The target is an abortive phage resistance protein of the RloB family, from the Bacteroidota/Chlorobiota group.

Target sequence: MARRRKESKGKKINPTLFVFCEGETEEAYINLLKSLYRIPSIHIHPKIRGNNITKAYIENYKKDKPTHEKDLNFLVYDLDVPTMIDRLSKIDNCELLVSNPCIELWFLLHYKNQNANTNNAHCYRELENRNKSYKKGAIDQKLKLKLVSKKEDAVKRAKALTEFENPSSTLYKLIQILDNLKK

Starting binder: QSRSLKRRLRLLKAYLRRLKRRLARAARRARGRGSGRRRGSRAKEAKIKKEIRKVMKKIKKVERKIRRAEQ

Modelled complex:
Amino acid sequence: MARRRKESKGKKINPTLFVFCEGETEEAYINLLKSLYRIPSIHIHPKIRGNNITKAYIENYKKDKPTHEKDLNFLVYDLDVPTMIDRLSKIDNCELLVSNPCIELWFLLHYKNQNANTNNAHCYRELENRNKSYKKGAIDQKLKLKLVSKKEDAVKRAKALTEFENPSSTLYKLIQILDNLKK
Amino acid sequence: QSRSLKRRLRLLKAYLRRLKRRLARAARRARGRGSGRRRGSRAKEAKIKKEIRKVMKKIKKVERKIRRAEQ
């Protein structure tokens, strides 16, 4: 097979999980999962797009890349901004890994149940009370250890919540997919 | 597809429920004491009502699309 200077749209051996992220916190979490699972038969490719994410963007982003029939697309976003809720609802070629009100709710589920309605400020405060070094955009070592050690508890807690409602997170679905792929 | 439209409907309905909860809170505060507090809550209430109307319109549109897809 002859190859040119740049990679073509041809087939590739391993599937890619394209994980489009709202921002740095989401990307940091996906990178943590990537390092935790280390599955040689797949590629996990996080990409920050922010609030400009669309179906057209995703299609164009992938247009010049090698493909695999088992490639998957994921959106890791908060369900707190009205314009983003509408935008995300129209993107039908991705699995939604969304947290209501925010990803900090998903982190908080590693520490405790959260059944009562909540907001961004409460979630941040609850995390800071449990980990004073918590900052948006990063996963510090203390939080990393909690996210690893309480992963199964968080999945259980999130599954008990109602999809897309406040509070909820569907990020647990990525954990289930990665667990299955590691086998 | 009908499955992706049904997912969108669930998202919009969840958002509508959040708006209705916010509206109830705003309405309670509008009935509270203090003229300044009441005026701020009425403006917030009106903004929430406008958003509810927009979301209900989107829900009806998605419901029509689902009906067409299932025929």
């Amino acid at each position: 097979m002859a190859r040119r200077r740049k990679e073509s749209k041809g087939k590739k051996i391993n599937p890619t999980l394209f994980v489009f992220c709202e921002g740095e916190t989401e990307e940091a979490y996906i990178n943590l999962l990537k390092s935790l699972y280390r599955i040689p038969s797949i590629h996990i490719h996080p990409k920050i797009r922010g609030n400009n994410i669309t179906k057209a963007y995703i299609e164009n982003y992938k247009k010049d890349k090698p493909t695999h029939e088992k490639d998957l697309n994921f959106l890791v976003y908060d369900l707190d901004v009205p314009t983003m809720i509408d935008r995300l609802s129209k993107i039908d070629n991705c699995e939604l890994l969304v947290s209501n009100p925010c990803i900090e709710l998903w982190f908080l589920l590693h520490y405790k149940n959260q059944n009562a309605n909540t907001n961004n400020a409460h979630c941040y405060r609850e995390l800071e009370n449990r980990n004073k070094s918590y900052k948006k955009g990063a996963i510090d070592q203390k939080l990393k250890l909690k996210l690893v050690s309480k992963k199964e508890d968080a999945v259980k807690r999130a599954k008990a919540l109602t999809e897309f409602e406040n509070p909820s997170s569907t990020l647990y679905k990525l954990i289930q997919i990665l667990d299955n792929l590691k086998k | 597809q009908s499955r992706s439209l049904k997912r969108r409907l669930r998202l919009l309905k969840a958002y509508l429920r959040r708006l209705k909860r916010r509206l109830a809170r705003a309405a309670r505060r509008a009935r509270g004491r203090g003229s300044g507090r009441r005026r701020g809550s009425r403006a917030k209430e009106a903004k929430i009502k406008k958003e509810i109307r927009k979301v209900m319109k989107k829900i009806k549109k998605v419901e029509r699309k689902i009906r067409r897809a299932e025929q």

Every structure and every effect on binding described here is a computed prediction, not a measurement.

## Mutant 1: L11N

The starting binder is our first reference. Its L11, in the first helix, packs against target L79, S89 and F164.

Against the target, the L11N variant is predicted to perform far worse than the reference. It has no reliable pose, and we keep leucine. Asparagine is similar in size but polar, so it probably suits this largely hydrophobic patch poorly.

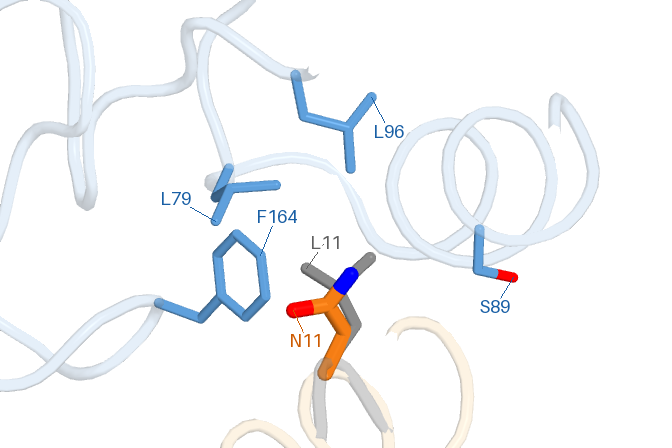
L11N laid onto the earlier design's pose, with the old side chain gray, the new one orange, and target L79, S89, L96 and F164 blue. Each close-up shows one of several predicted models, with close polar atoms joined by dashes; a bond that most other predictions lack is treated as absent in the text.

## Mutant 2: Y15R

One turn along the helix, binder Y15 rests on target P82 and I85.

The way I see it, Y15R is a predicted loss for binding, so tyrosine stays. The binder's placement becomes uncertain. Proline and isoleucine offer a nonpolar surface, which a charged side chain likely covers less well.

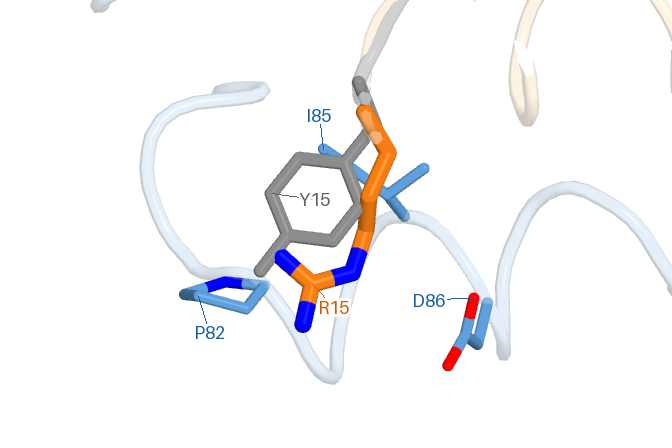
Y15R beside target P82, I85 and D86.

## Mutant 3: A14S+R21K

Binder A14 lies against target F164 and E165, while R21 leans on target N117.

The A14S+R21K variant is expected to engage the target less strongly than the reference, and is dropped. S14 still touches F164 and adds hydrogen bonds to its backbone and to E165; K21 only grazes N117. New hydrogen bonds may not repay the cost of taking polar groups out of water, but either mutation could be responsible.

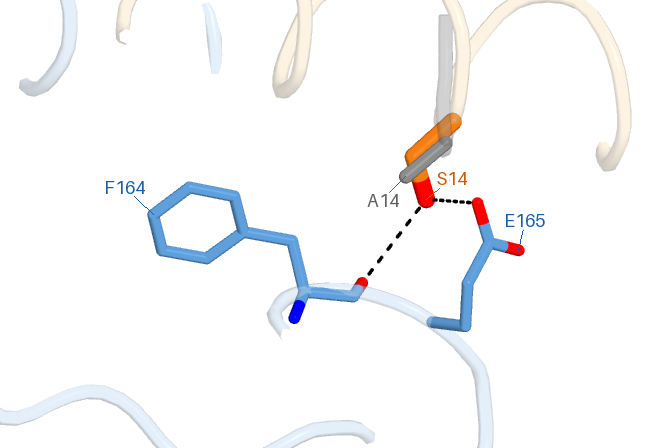
A14S with target F164 and E165.

## Mutant 4: A14V

Here only A14 changes, the small binder residue facing target F164 and E165.

Against the target, A14V is predicted to outperform the reference, and it becomes the new one. Valine keeps the same partners, and binder L11 now also reaches target I85. Binder R17 stops packing on E165, though their salt bridge remains, and R21 eases away from N117. The extra nonpolar bulk plausibly fills the space beside F164 better.

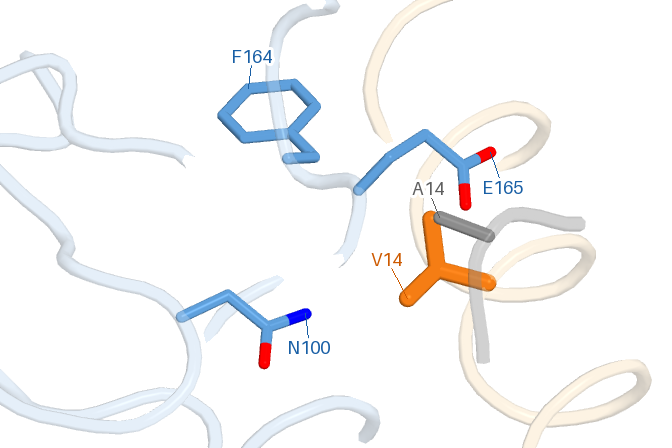
A14V among target N100, F164 and E165.

## Mutant 5: R10N+L11F

Binder R10 forms a salt bridge with target E163 and packs on it and F164. L11 sits among target L79, I85, S89 and F164.

As I see it, R10N+L11F is a large predicted loss for binding, and we discard it. No dependable pose emerges. Asparagine gives up the charge and reach of arginine, and phenylalanine may crowd the leucine site; we cannot separate these effects.

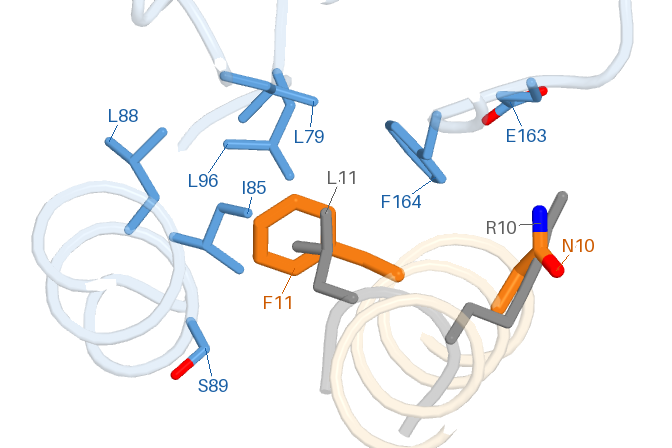
R10N+L11F near target L79, I85, S89, E163 and F164.

## Mutant 6: R10Y+R17Q

Both binder arginines pair with target glutamates: R10 with E163, and R17 with E165. R10 also lies on F164.

The R10Y+R17Q variant is modelled to engage the target far less strongly than the reference, so both arginines stay. The complex has no trustworthy pose. Neutral replacements cannot form salt bridges, which suggests that this acidic loop needs positive partners, without telling us which arginine matters more.

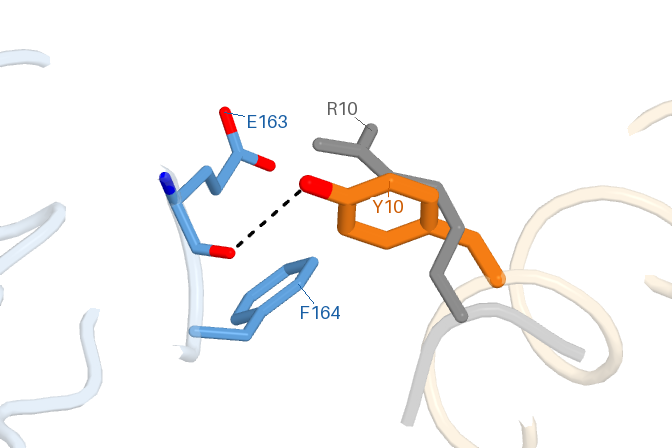
R10Y next to target E163 and F164.

## Mutant 7: L11W

We return to binder L11, surrounded by target L79, I85, S89 and F164.

Against the target, L11W is expected to perform far worse than the reference and is set aside. Again the binder cannot be placed with confidence. Tryptophan is hydrophobic but probably too large. Read alongside L11N, this suggests that the site selects for both size and nonpolar character.

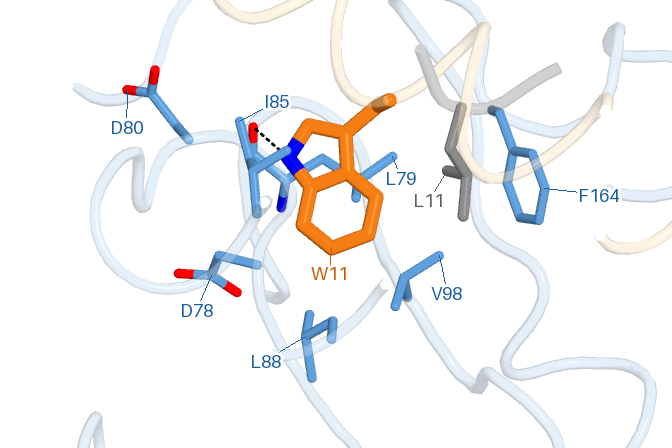
L11W with target L79, I85, L88 and F164.

## Mutant 8: L12A

Binder L12 is at the edge of the interface, just brushing target D86.

To my eye, L12A is a loss for predicted binding, and leucine stays. Alanine makes no lasting target contact. Binder R8 loses its salt bridge to target D86 and its hydrogen bond to S89, while R21 regains N117. L12 may help position its neighbours, since its own slight contact hardly explains the result.

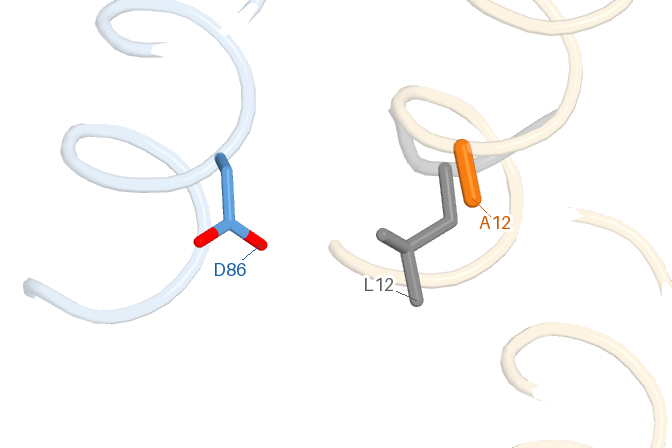
L12A near target D86.

## Mutant 9: Y15L

In the current reference, binder Y15 covers target P82, I85 and D86.

The Y15L variant is predicted to engage the target more strongly and takes over as the reference. Leucine keeps those partners; binder L19 gains contact with P82, while L11 loses I85. Since arginine fares poorly here, a compact nonpolar side chain seems the best match, perhaps letting the helix settle closer.

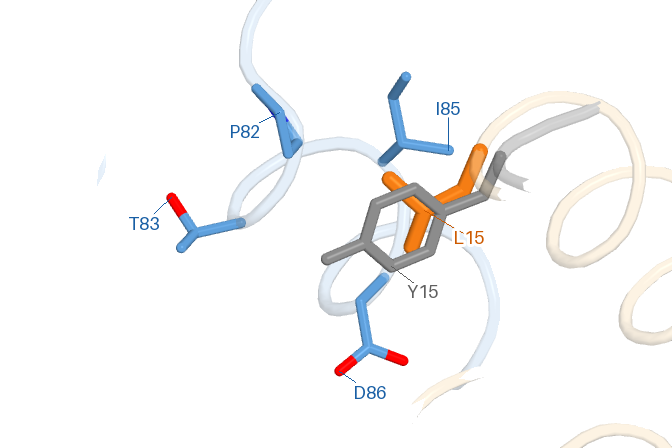
Y15L against target P82, T83, I85 and D86.

## Mutant 10: S4F+R21Q

These binder residues flank the contact face on the first helix. S4 scarcely reaches target D92, and R21 scarcely reaches N117.

Against the target, S4F+R21Q is computed to perform better than the reference, and both mutations carry forward. F4 packs on target K90 and D92, while Q21 remains marginal. Binder R18 picks up P82, and R8 loses its salt bridge to D86. The ring's added coverage is a plausible cause, but neither mutation is tested alone.

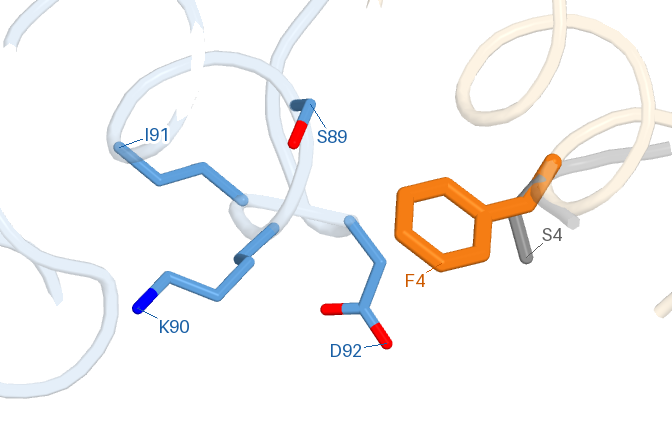
S4F beside target S89, K90, I91 and D92.

## Mutant 11: R8W+R22E

Binder R8 hydrogen-bonds to target S89 and packs on S89 and K90. R22 touches target P82.

The way I see it, R8W+R22E is a non-event for predicted binding, and the reference stands. W8 retains the S89 contacts but not K90, and E22 still touches P82. Binder R18 shifts onto I85, giving up its hydrogen bonds to L79 and N100 and its packing on D80. These positions may be tolerant, or the effects may cancel.

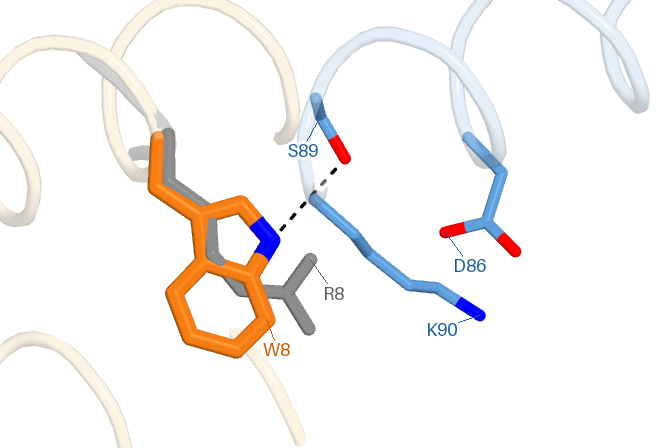
R8W with target D86, S89 and K90.

## Mutant 12: R17K

Binder R17 makes a salt bridge with target E165.

The R17K variant is expected to engage the target about as strongly as the reference, which keeps its arginine. Lysine forms the same bridge, so the charge appears to matter more than the group carrying it.

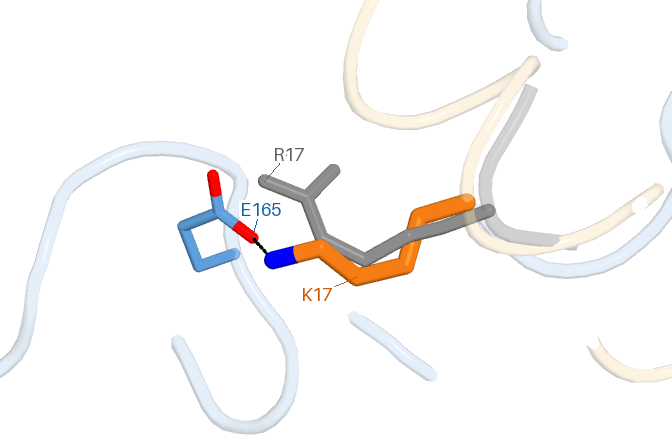
R17K facing target E165.

## Mutant 13: L15I+R18K

Binder L15 lies on target P82, I85 and D86. R18 hydrogen-bonds to target N100 and the backbone of L79 and D80, and packs on D80 and P82.

Against the target, L15I+R18K is predicted to do better and becomes the reference. I15 keeps leucine's partners. K18 retains the bonds to L79 and N100 and packs on D80 and I85, but loses P82 and the D80 backbone bond. Elsewhere on the binder, R8 recovers its D86 bridge, L11 regains I85, and L19 leaves P82. The pair may seat the helix more snugly around I85, though the credit cannot be divided.

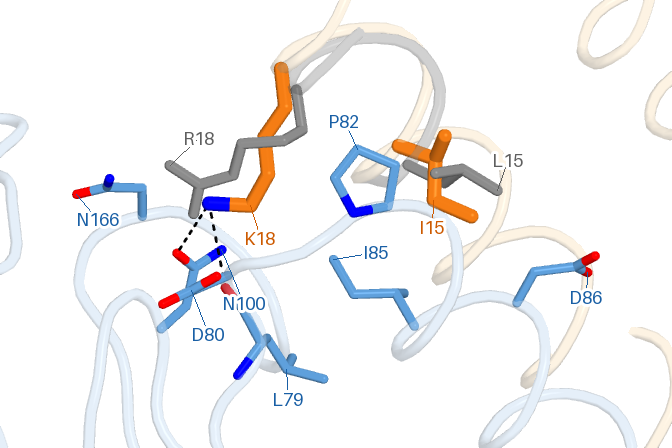
L15I+R18K among target L79, D80, P82, I85, D86 and N100.

## Mutant 14: S41V+K58D

In the binder's second helix, S41 has no persistent target contact, while K58 forms a salt bridge with target D86.

As I read it, S41V+K58D leaves predicted binding about the same, and is not kept. Neither new residue holds a target contact. Binder V14 gains packing on E165, and R8 comes near the like charge of K90. The K58 bridge seems dispensable, perhaps because R8 also pairs with D86.

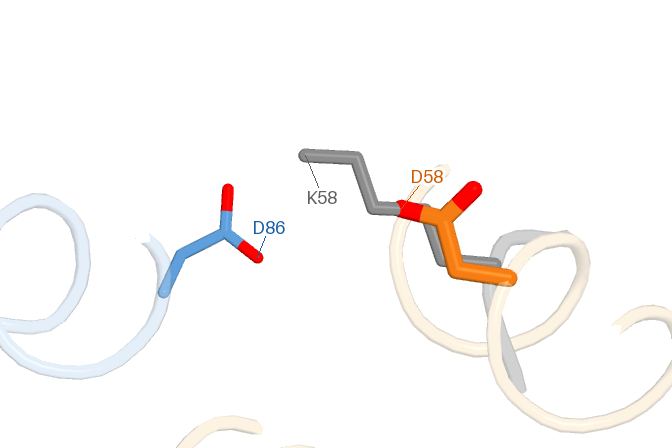
K58D near target D86.

## Mutant 15: S2L+R25S

Binder S2 and R25 lie toward opposite ends of the first helix, neither in steady contact with the target.

The S2L+R25S variant is modelled to engage the target about as strongly as the reference, which stays. The replacements also make no lasting contact, the likely reason so little changes.

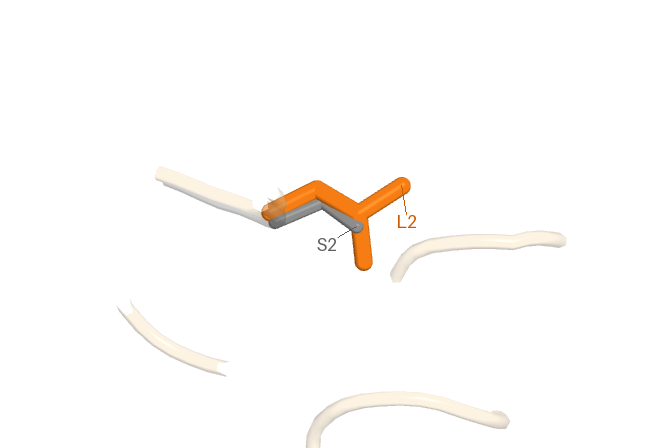
S2L, with no target residue close enough to draw.

## Mutant 16: G32A

G32 sits in the loop between the binder's helices, without a regular target partner.

Against the target, G32A is predicted to perform on par with the reference, so glycine remains. Alanine finds no partner either, and any stiffening of the loop seems unimportant.

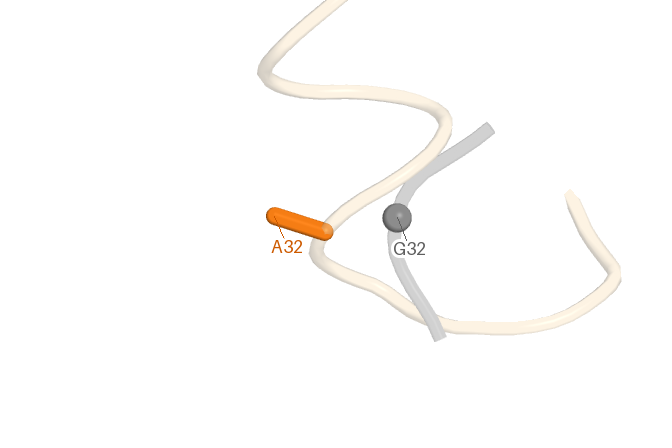
G32A, with no target residue near enough to show.

## Mutant 17: R28A+K60A

Binder R28, in the first helix, and K60, in the second, have no stable target contacts.

The way I see it, R28A+K60A is neutral for predicted binding, and the reference is unchanged. Neither alanine engages the target. Positive charge apparently contributes little at these positions away from the interface.

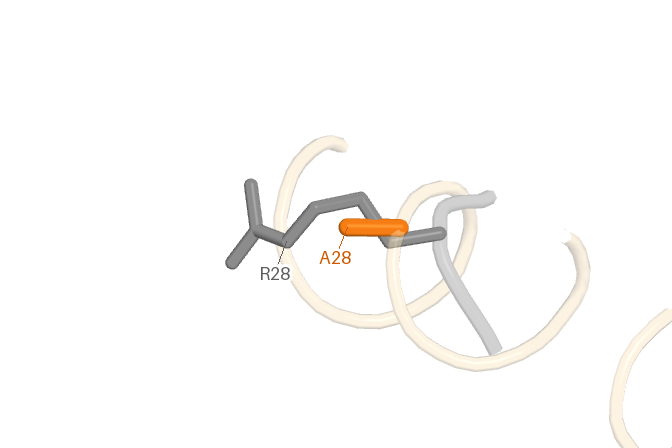
R28A, with no target residue within drawing range.

## The resulting binder

The best design is mutant 13, which differs from the start by S4F+A14V+Y15I+R18K+R21Q. Its predicted binding is far better than the starting binder's, and its interface is modelled with confidence.

Final binder: QSRFLKRRLRLLKVILRKLKQRLARAARRARGRGSGRRRGSRAKEAKIKKEIRKVMKKIKKVERKIRRAEQ

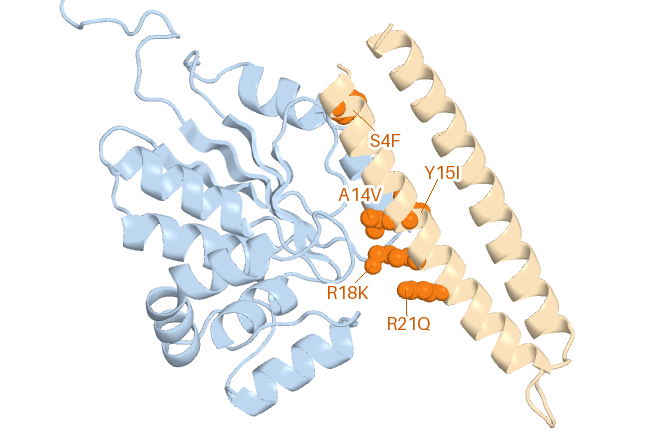
The whole final complex, with the target pale blue, the binder pale orange, and side chains that differ from the start as orange spheres.

## What this target wants

The predictions favor a single helical face with a closely fitted nonpolar centre. That means leucine at binder position 11, against target L79, I85, S89 and F164; valine at 14, against F164; and leucine or isoleucine at 15, over P82, I85 and D86. Phenylalanine at 4 extends the face over S89, K90 and D92, although its benefit is seen only together with R21Q.

Around this centre, the predictions favor positive side chains with specific partners: binder R10 for target E163, arginine or lysine at 17 for E165, and lysine at 18 for N100 and the L79 backbone. Binder R7 bonds to the backbone of target I91 and C94 and packs on L96 and F164, and R3 pairs with E95, but neither position is tested. R8 and K58, both paired with target D86, appear more replaceable.

The predictions argue against asparagine or a bulky aromatic at 11, arginine at 15, trimming L12 to alanine, and neutralizing 10 and 17 together. The mutations tried away from the contact face offer no predicted gain.